# Mutating a minibinder against an Akkermansia tetratricopeptide repeat protein

The target was a tetratricopeptide repeat protein from unclassified Akkermansia.

Target sequence: MGQLYMLGSPGLEKDYGKAAKYLTIRAEQGDTSNLLNLGNLYVLGGNNLQQDFEKAREWWIKSALLNEIDAQKNLGALYFNGDSVQKDYREAAKWFLQAAPAGRCGRPILFGIDL

Starting binder sequence: MSAKKAKKLLKKLKKAMKEIEEIFDEVFDDDDDDDDDDDDDDEDEKRYLLSEAAEQILFYLLLKMNQ

All structures and binding outcomes here were predicted computationally, and none was measured in an experiment.

## Round 1: L13V/E52R/I57P

The L13V/E52R/I57P variant was expected to be a much weaker binder than the starting design, which remained the parent sequence. It could not be placed reliably on the target. Originally, binder Leu13 had touched target Phe80, binder Glu52 had formed a salt bridge with target Lys73, and binder Ile57 had rested against target Ala77, Phe80 and Phe96. Proline may have distorted the binder's second helix and arginine may have repelled the lysine, but these effects were not separated.

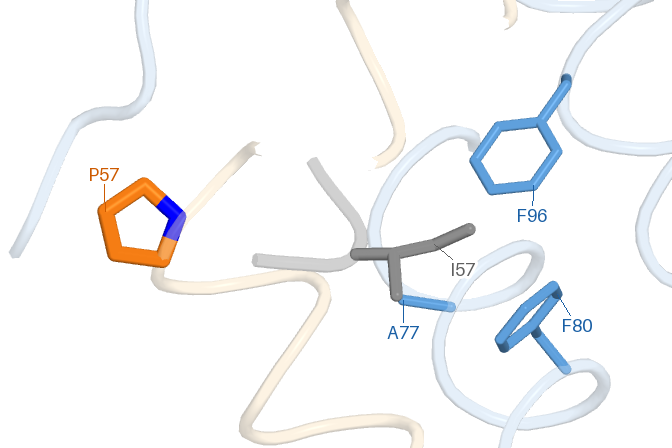
I57P, overlaid on the parent's pose, with the old side chain gray, the new one orange and target Ala77, Phe80 and Phe96 blue. The close-ups each come from a single predicted structure, whose polar contacts are dashed; some don't hold up in repeat predictions, and the text doesn't count them.

## Round 2: L63M

L63M was expected to give a stronger binder and was carried forward. Near the end of the second helix, binder Leu63 had contacted target Val43, Leu44 and Leu110. Methionine kept Val43 and Leu44 but exchanged Leu110 for target Asn40 and Trp60, suggesting that a longer, flexible nonpolar chain suited this patch. Binder Lys64 also gained a backbone hydrogen bond to target Gln51, while contacts with target Cys105 disappeared and binder Gln67 loosened from target Leu44.

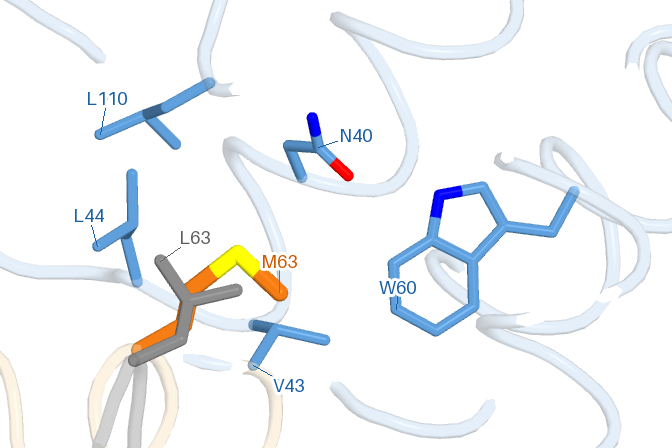
L63M with target Asn40, Val43, Leu44, Trp60 and Leu110.

## Round 3: I20L

With I20L, the design was expected to be a stronger binder, and it became the parent sequence. In the first helix, binder Ile20 had lain against target Phe80, Tyr89 and Ala93, whereas leucine met target Ala93 and Phe96. Moving the side chain's branch away from the backbone may have improved its reach toward Phe96, and leucine also generally favors helices.

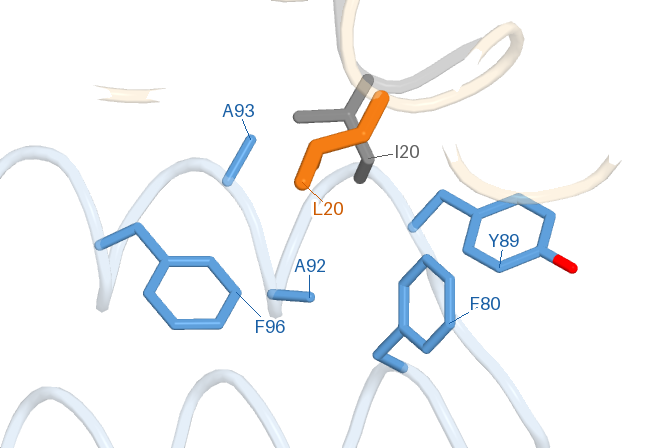
I20L with target Phe80, Tyr89, Ala92, Ala93 and Phe96.

## Round 4: Y48F/M65F

Y48F/M65F was predicted to make a stronger binder, so both mutations were kept. In the second helix, binder Tyr48 had contacted target Arg104, while phenylalanine met target Pro101, a plausible partner for a nonpolar ring. Binder position 65 had no lasting target contact before or after, and binder Met63 lost target Val43. Neither mutation could be credited alone.

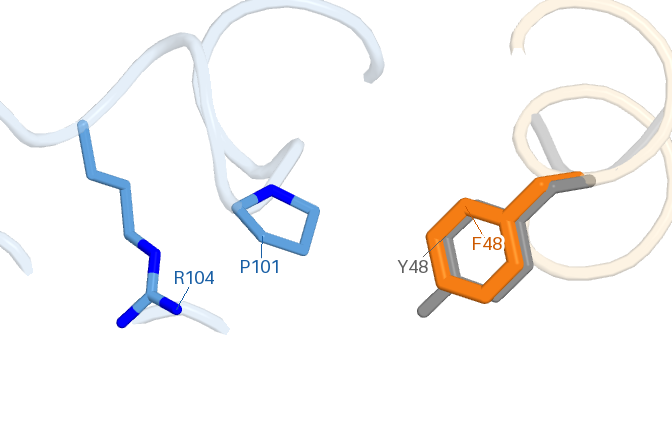
Y48F with target Pro101 and Arg104.

## Round 5: L20Y/V27A/A53F

L20Y/V27A/A53F was expected to produce a far weaker binder and was dropped. In the parent sequence, binder Leu20 touched target Phe80, Ala93 and Phe96, and tyrosine traded Phe96 for target Tyr89. Shortening binder Val27 removed its contact with target Leu97, while the enlarged binder residue 53 still met target Phe96. Binder Ala16 and Glu19 lost target Tyr89, and binder Ile23 lost target Ala93, so the added rings may have displaced the first helix.

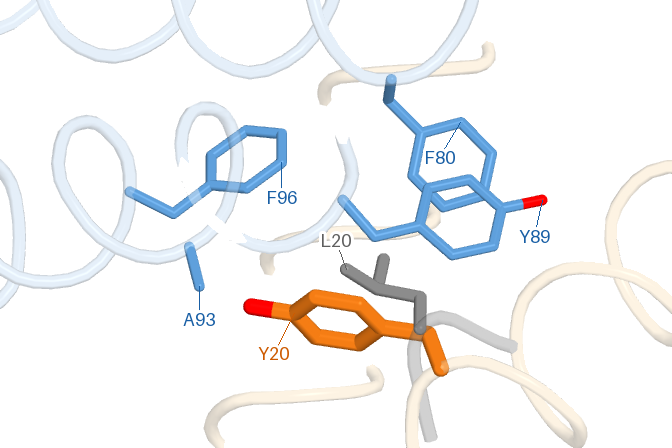
L20Y with target Phe80, Tyr89, Ala93 and Phe96.

## Round 6: L20R/N66D

For L20R/N66D, the expectation was a much weaker binder, and the parent sequence stood. Binder Leu20 had sat among target Phe80, Ala93 and Phe96, and binder Asn66, in the terminal loop, had touched target Leu44. No dependable arrangement emerged for the variant. Burying a charged arginine in that hydrophobic patch was a likely cost, although the aspartate could have contributed.

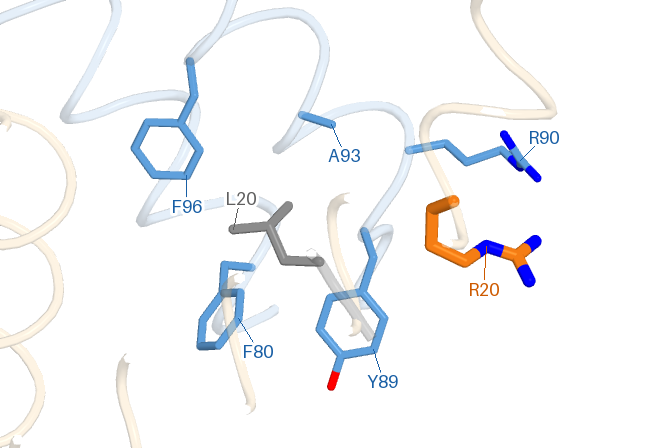
L20R, overlaid on the parent's pose, with target Phe80, Tyr89, Arg90, Ala93 and Phe96.

## Round 7: I57L

The I57L variant was expected to be a much weaker binder and was not kept. Binder Ile57 had spanned target Ala77, Phe80 and Phe96, but leucine no longer reached Phe96. Because the two side chains are similar in size and hydrophobicity, this single mutation suggested that shape mattered greatly here.

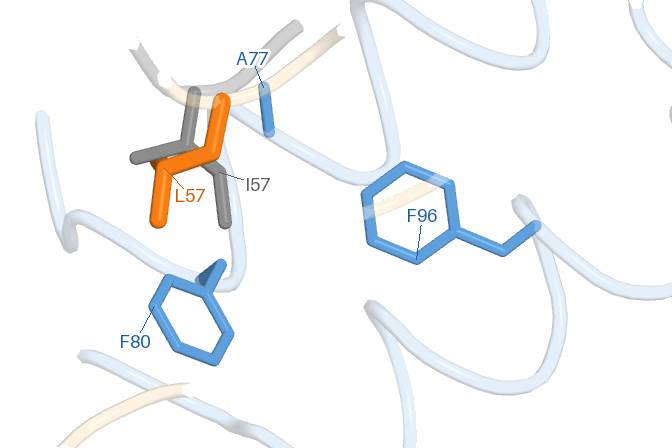
I57L with target Ala77, Phe80 and Phe96.

## Round 8: M17V/F28Y/N66V

M17V/F28Y/N66V yielded what was expected to be a far weaker binder, leaving the parent sequence unchanged. Binder Met17, in the first helix, had reached target Phe80, which the shorter valine did not. Binder Tyr28 made a new but faint contact with target Leu97, and binder Val66 retained target Leu44. Elsewhere, binder Ala16 lost target Tyr89 and binder Met63 regained target Val43. Poorer coverage of target Phe80 was a plausible cause, though it was not isolated.

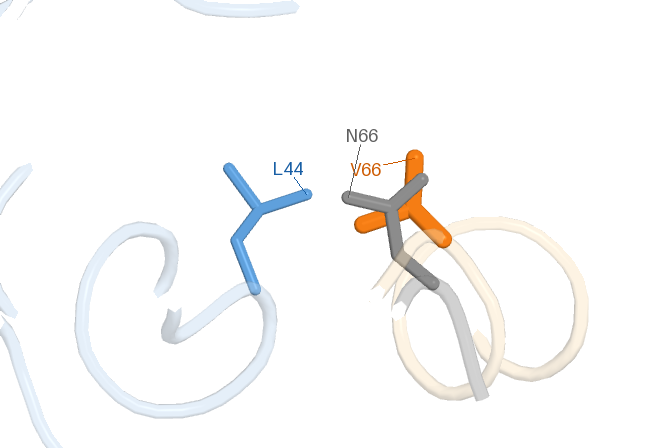
N66V with target Leu44.

## Round 9: K12D/A16G/Q67N

The design carrying K12D/A16G/Q67N was expected to be a stronger binder and became the parent sequence. In the first helix, binder Lys12 had made no persistent contact, whereas aspartate grazed target Lys87, perhaps improving the local charge balance. Binder Gly16 only brushed target Phe80 and Tyr89, which alanine had contacted more fully. At the binder's end, Asn67 kept a light touch on target Leu44 and added one on target Gly46. These marginal contacts did not clearly explain the gain.

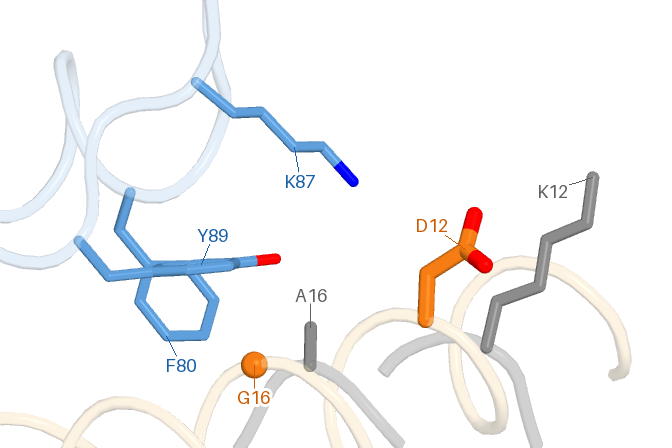
A16G and K12D with target Phe80, Lys87 and Tyr89.

## Round 10: Q56M/I57A

Q56M/I57A was expected to give a weaker binder and was set aside. In the second helix, binder Gln56 had touched target Lys73 and hydrogen-bonded to target Asn74. Methionine kept Lys73 and reached target Phe96 but lost the hydrogen bond. Binder Ala57 retained target Phe80 while giving up Ala77 and Phe96. Either the missing polar bond or the underfilled hydrophobic site could have been responsible.

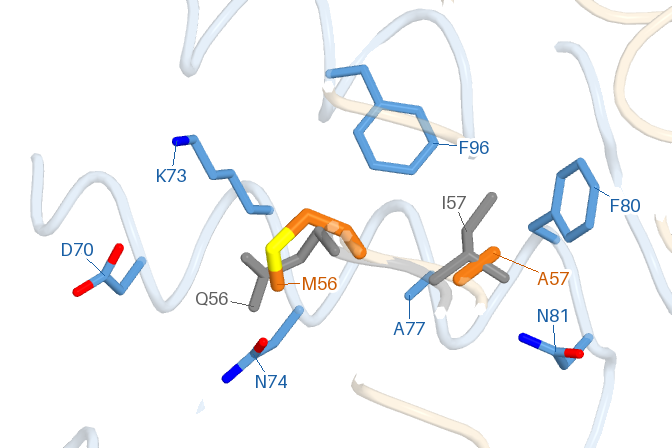
Q56M and I57A with target Lys73, Asn74, Ala77, Phe80 and Phe96.

## Round 11: I57K/F59Y

With I57K/F59Y, a much weaker binder was expected, and neither mutation was retained. The variant's position on the target was too uncertain to assign contacts. Binder Phe59 had only skimmed target Asn74, whereas binder Ile57 had nestled among target Ala77, Phe80 and Phe96. A charged lysine in that nonpolar site seemed the likelier problem.

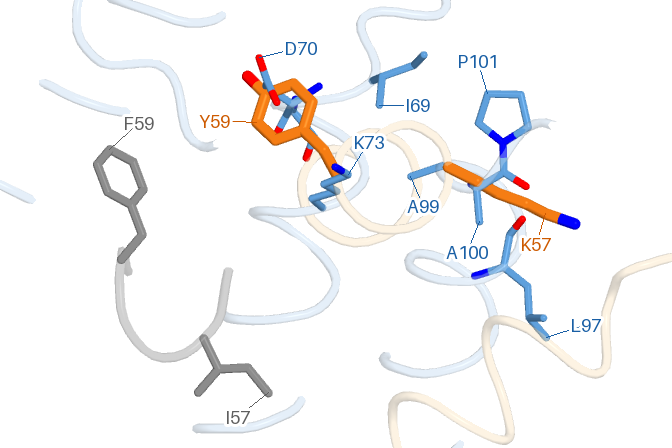
F59Y and I57K, overlaid on the parent's pose, with target residues including Asp70, Lys73, Leu97 and Ala100.

## Round 12: I23V/D34I/D44E

I23V/D34I/D44E was expected to bind about as strongly as the parent sequence, which stayed in place. In the first helix, binder Val23 preserved isoleucine's contacts with target Tyr89, Arg90 and Ala93, so a smaller branched side chain apparently sufficed. Binder positions 34, in the connecting loop, and 44, in the second helix, had no consistent target contact in either design.

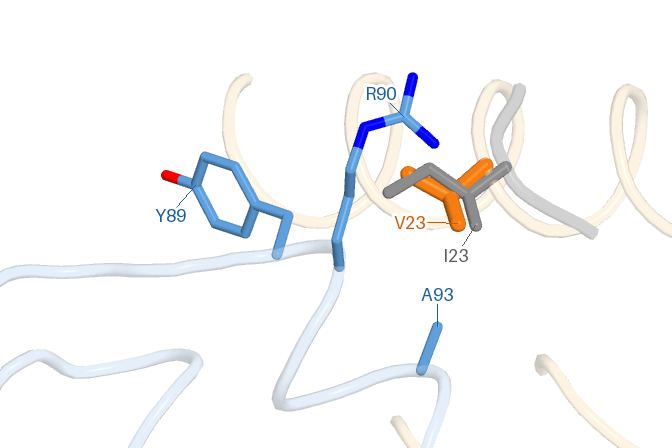
I23V with target Tyr89, Arg90 and Ala93.

## Round 13: E26H/Y60E

The E26H/Y60E variant was expected to be a far weaker binder and was discarded. Histidine removed the salt bridge from binder Glu26, in the first helix, to target Arg90. In the second helix, binder Tyr60 had contacted target Val43, Trp60, Ala77, Leu78 and Asn81 and hydrogen-bonded to target Asp83. Glutamate met only target Trp60, Asn74 and Ala77. Nearby, binder Met63 lost target Asn40 and Trp60, and binder Lys64 lost its bond to target Gln51. Removing the ring probably loosened this region, though the broken salt bridge may also have mattered.

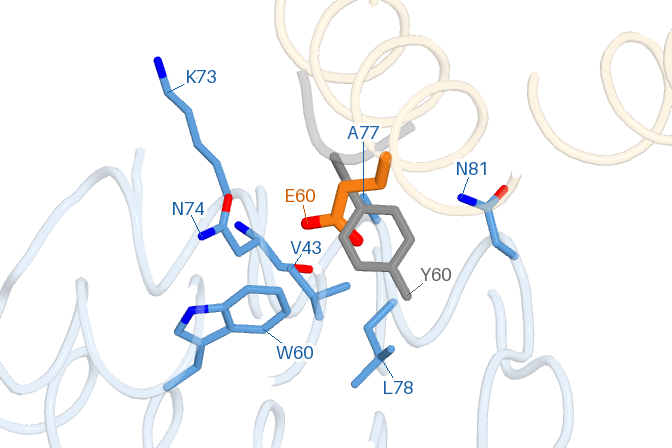
Y60E with target Val43, Trp60, Asn74, Ala77, Leu78 and Asn81.

## Round 14: F59Y

F59Y left the expected binding strength essentially unchanged and was not adopted. Either ring at binder position 59 made only glancing contact with target Asn74, and a new salt bridge from binder Asp42 to target Arg107 brought no evident benefit. This tolerance pointed to I57K as the damaging mutation in round 11.

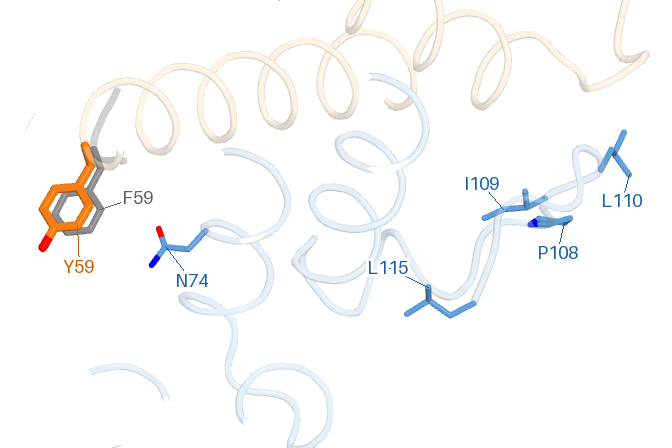
F59Y with target Asn74, Pro108, Ile109, Leu110 and Leu115.

## Round 15: D44E

D44E was expected to make neither a stronger nor a weaker binder, so the parent sequence was retained. Binder Asp44 had lacked a regular target partner, and the longer glutamate just reached target Arg104. The opposite charges probably met too fleetingly to matter.

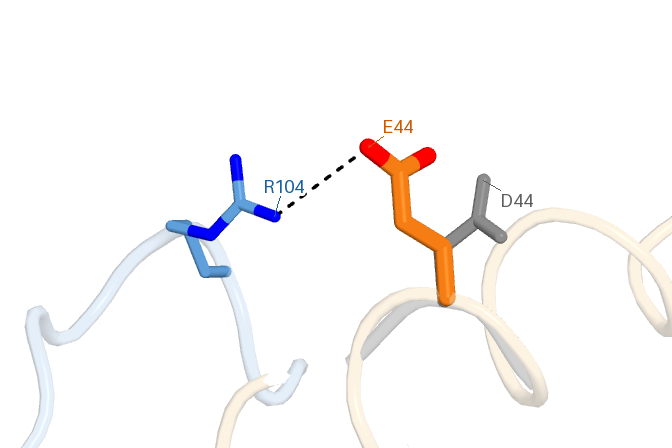
D44E with target Arg104.

## Round 16: V27I/D41E

For V27I/D41E, a binder of similar strength was expected, and the mutations were not carried forward. Binder Val27 had rested against target Leu97, which isoleucine touched only lightly despite its extra bulk. Binder position 41, in the second helix, kept its negative charge and still did not engage the target.

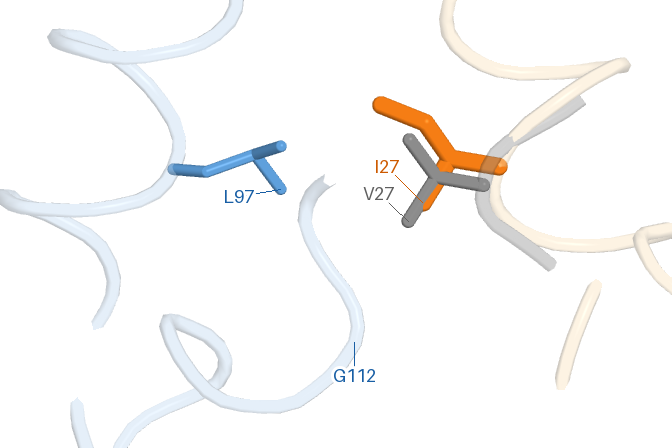
V27I with target Leu97 and Gly112.

## Round 17: L13M/F59P/N66A

L13M/F59P/N66A was expected to be a weaker binder than the parent sequence and did not replace it. Binder Met13 kept leucine's contact with target Phe80, binder Pro59 lost the faint contact with target Asn74, and binder Ala66 loosened from target Leu44. Proline lacks the backbone hydrogen that a helix uses for bonding, so strain in the second helix was a plausible but unisolated cause.

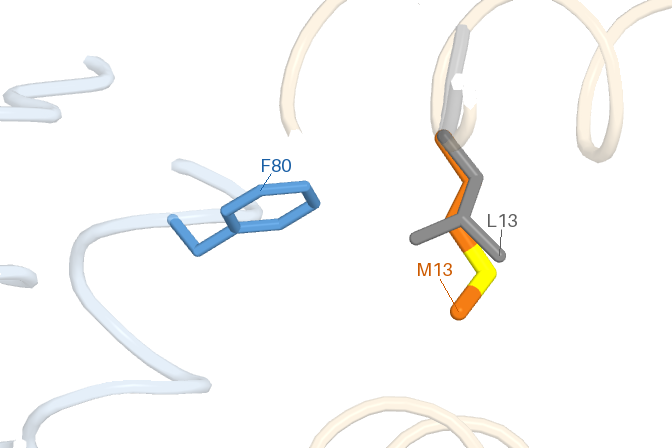
L13M with target Phe80.

## The final design and what the predictions favored

The best design came from round 9 and carried K12D/A16G/I20L/Y48F/L63M/M65F/Q67N. It was expected to be a much stronger binder than the starting design, and its interface was predicted with confidence.

Final binder sequence: MSAKKAKKLLKDLKKGMKELEEIFDEVFDDDDDDDDDDDDDDEDEKRFLLSEAAEQILFYLLMKFNN

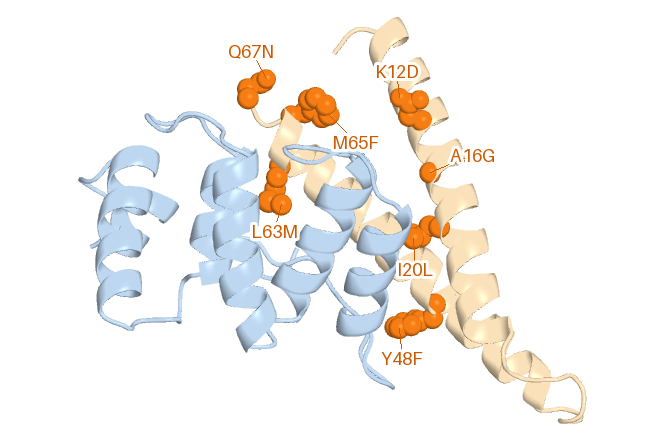
The final complex, with the target pale blue, the binder pale orange and side chains that differ from the start as orange spheres.

The predictions favored two helices presenting closely fitted aliphatic side chains to the surface around target Phe80 and Phe96. The clearest preferences were leucine at binder position 20 and isoleucine at 57, each the isomer that reached target Phe96. Binder Leu13 and Met17 covered target Phe80, while binder Ile23, Phe24, Val27, Leu49 and Ala53 extended the nonpolar face across target Ala93, Phe96 and Leu97.

Around target Trp60, the predictions favored methionine over leucine at binder position 63, alongside binder Tyr60 with its broad ring and hydrogen bond. The best design also kept salt bridges from binder Glu26, Glu52 and Lys64 to target Arg90, Lys73 and Asp83, respectively, and a hydrogen bond from binder Gln56 to target Asn74, although none was tested alone.

Conservative mutations at binder positions 23, 27, 41, 44 and 59 made little predicted difference. The predictions disfavored variants with proline in the second helix, charge at binder positions 20, 57 or 60, large rings at 20 and 53, or shorter side chains at 17, 27 or 57. Those warnings came from combined mutations, whereas I57L alone showed that even a change in branching could carry a large predicted cost.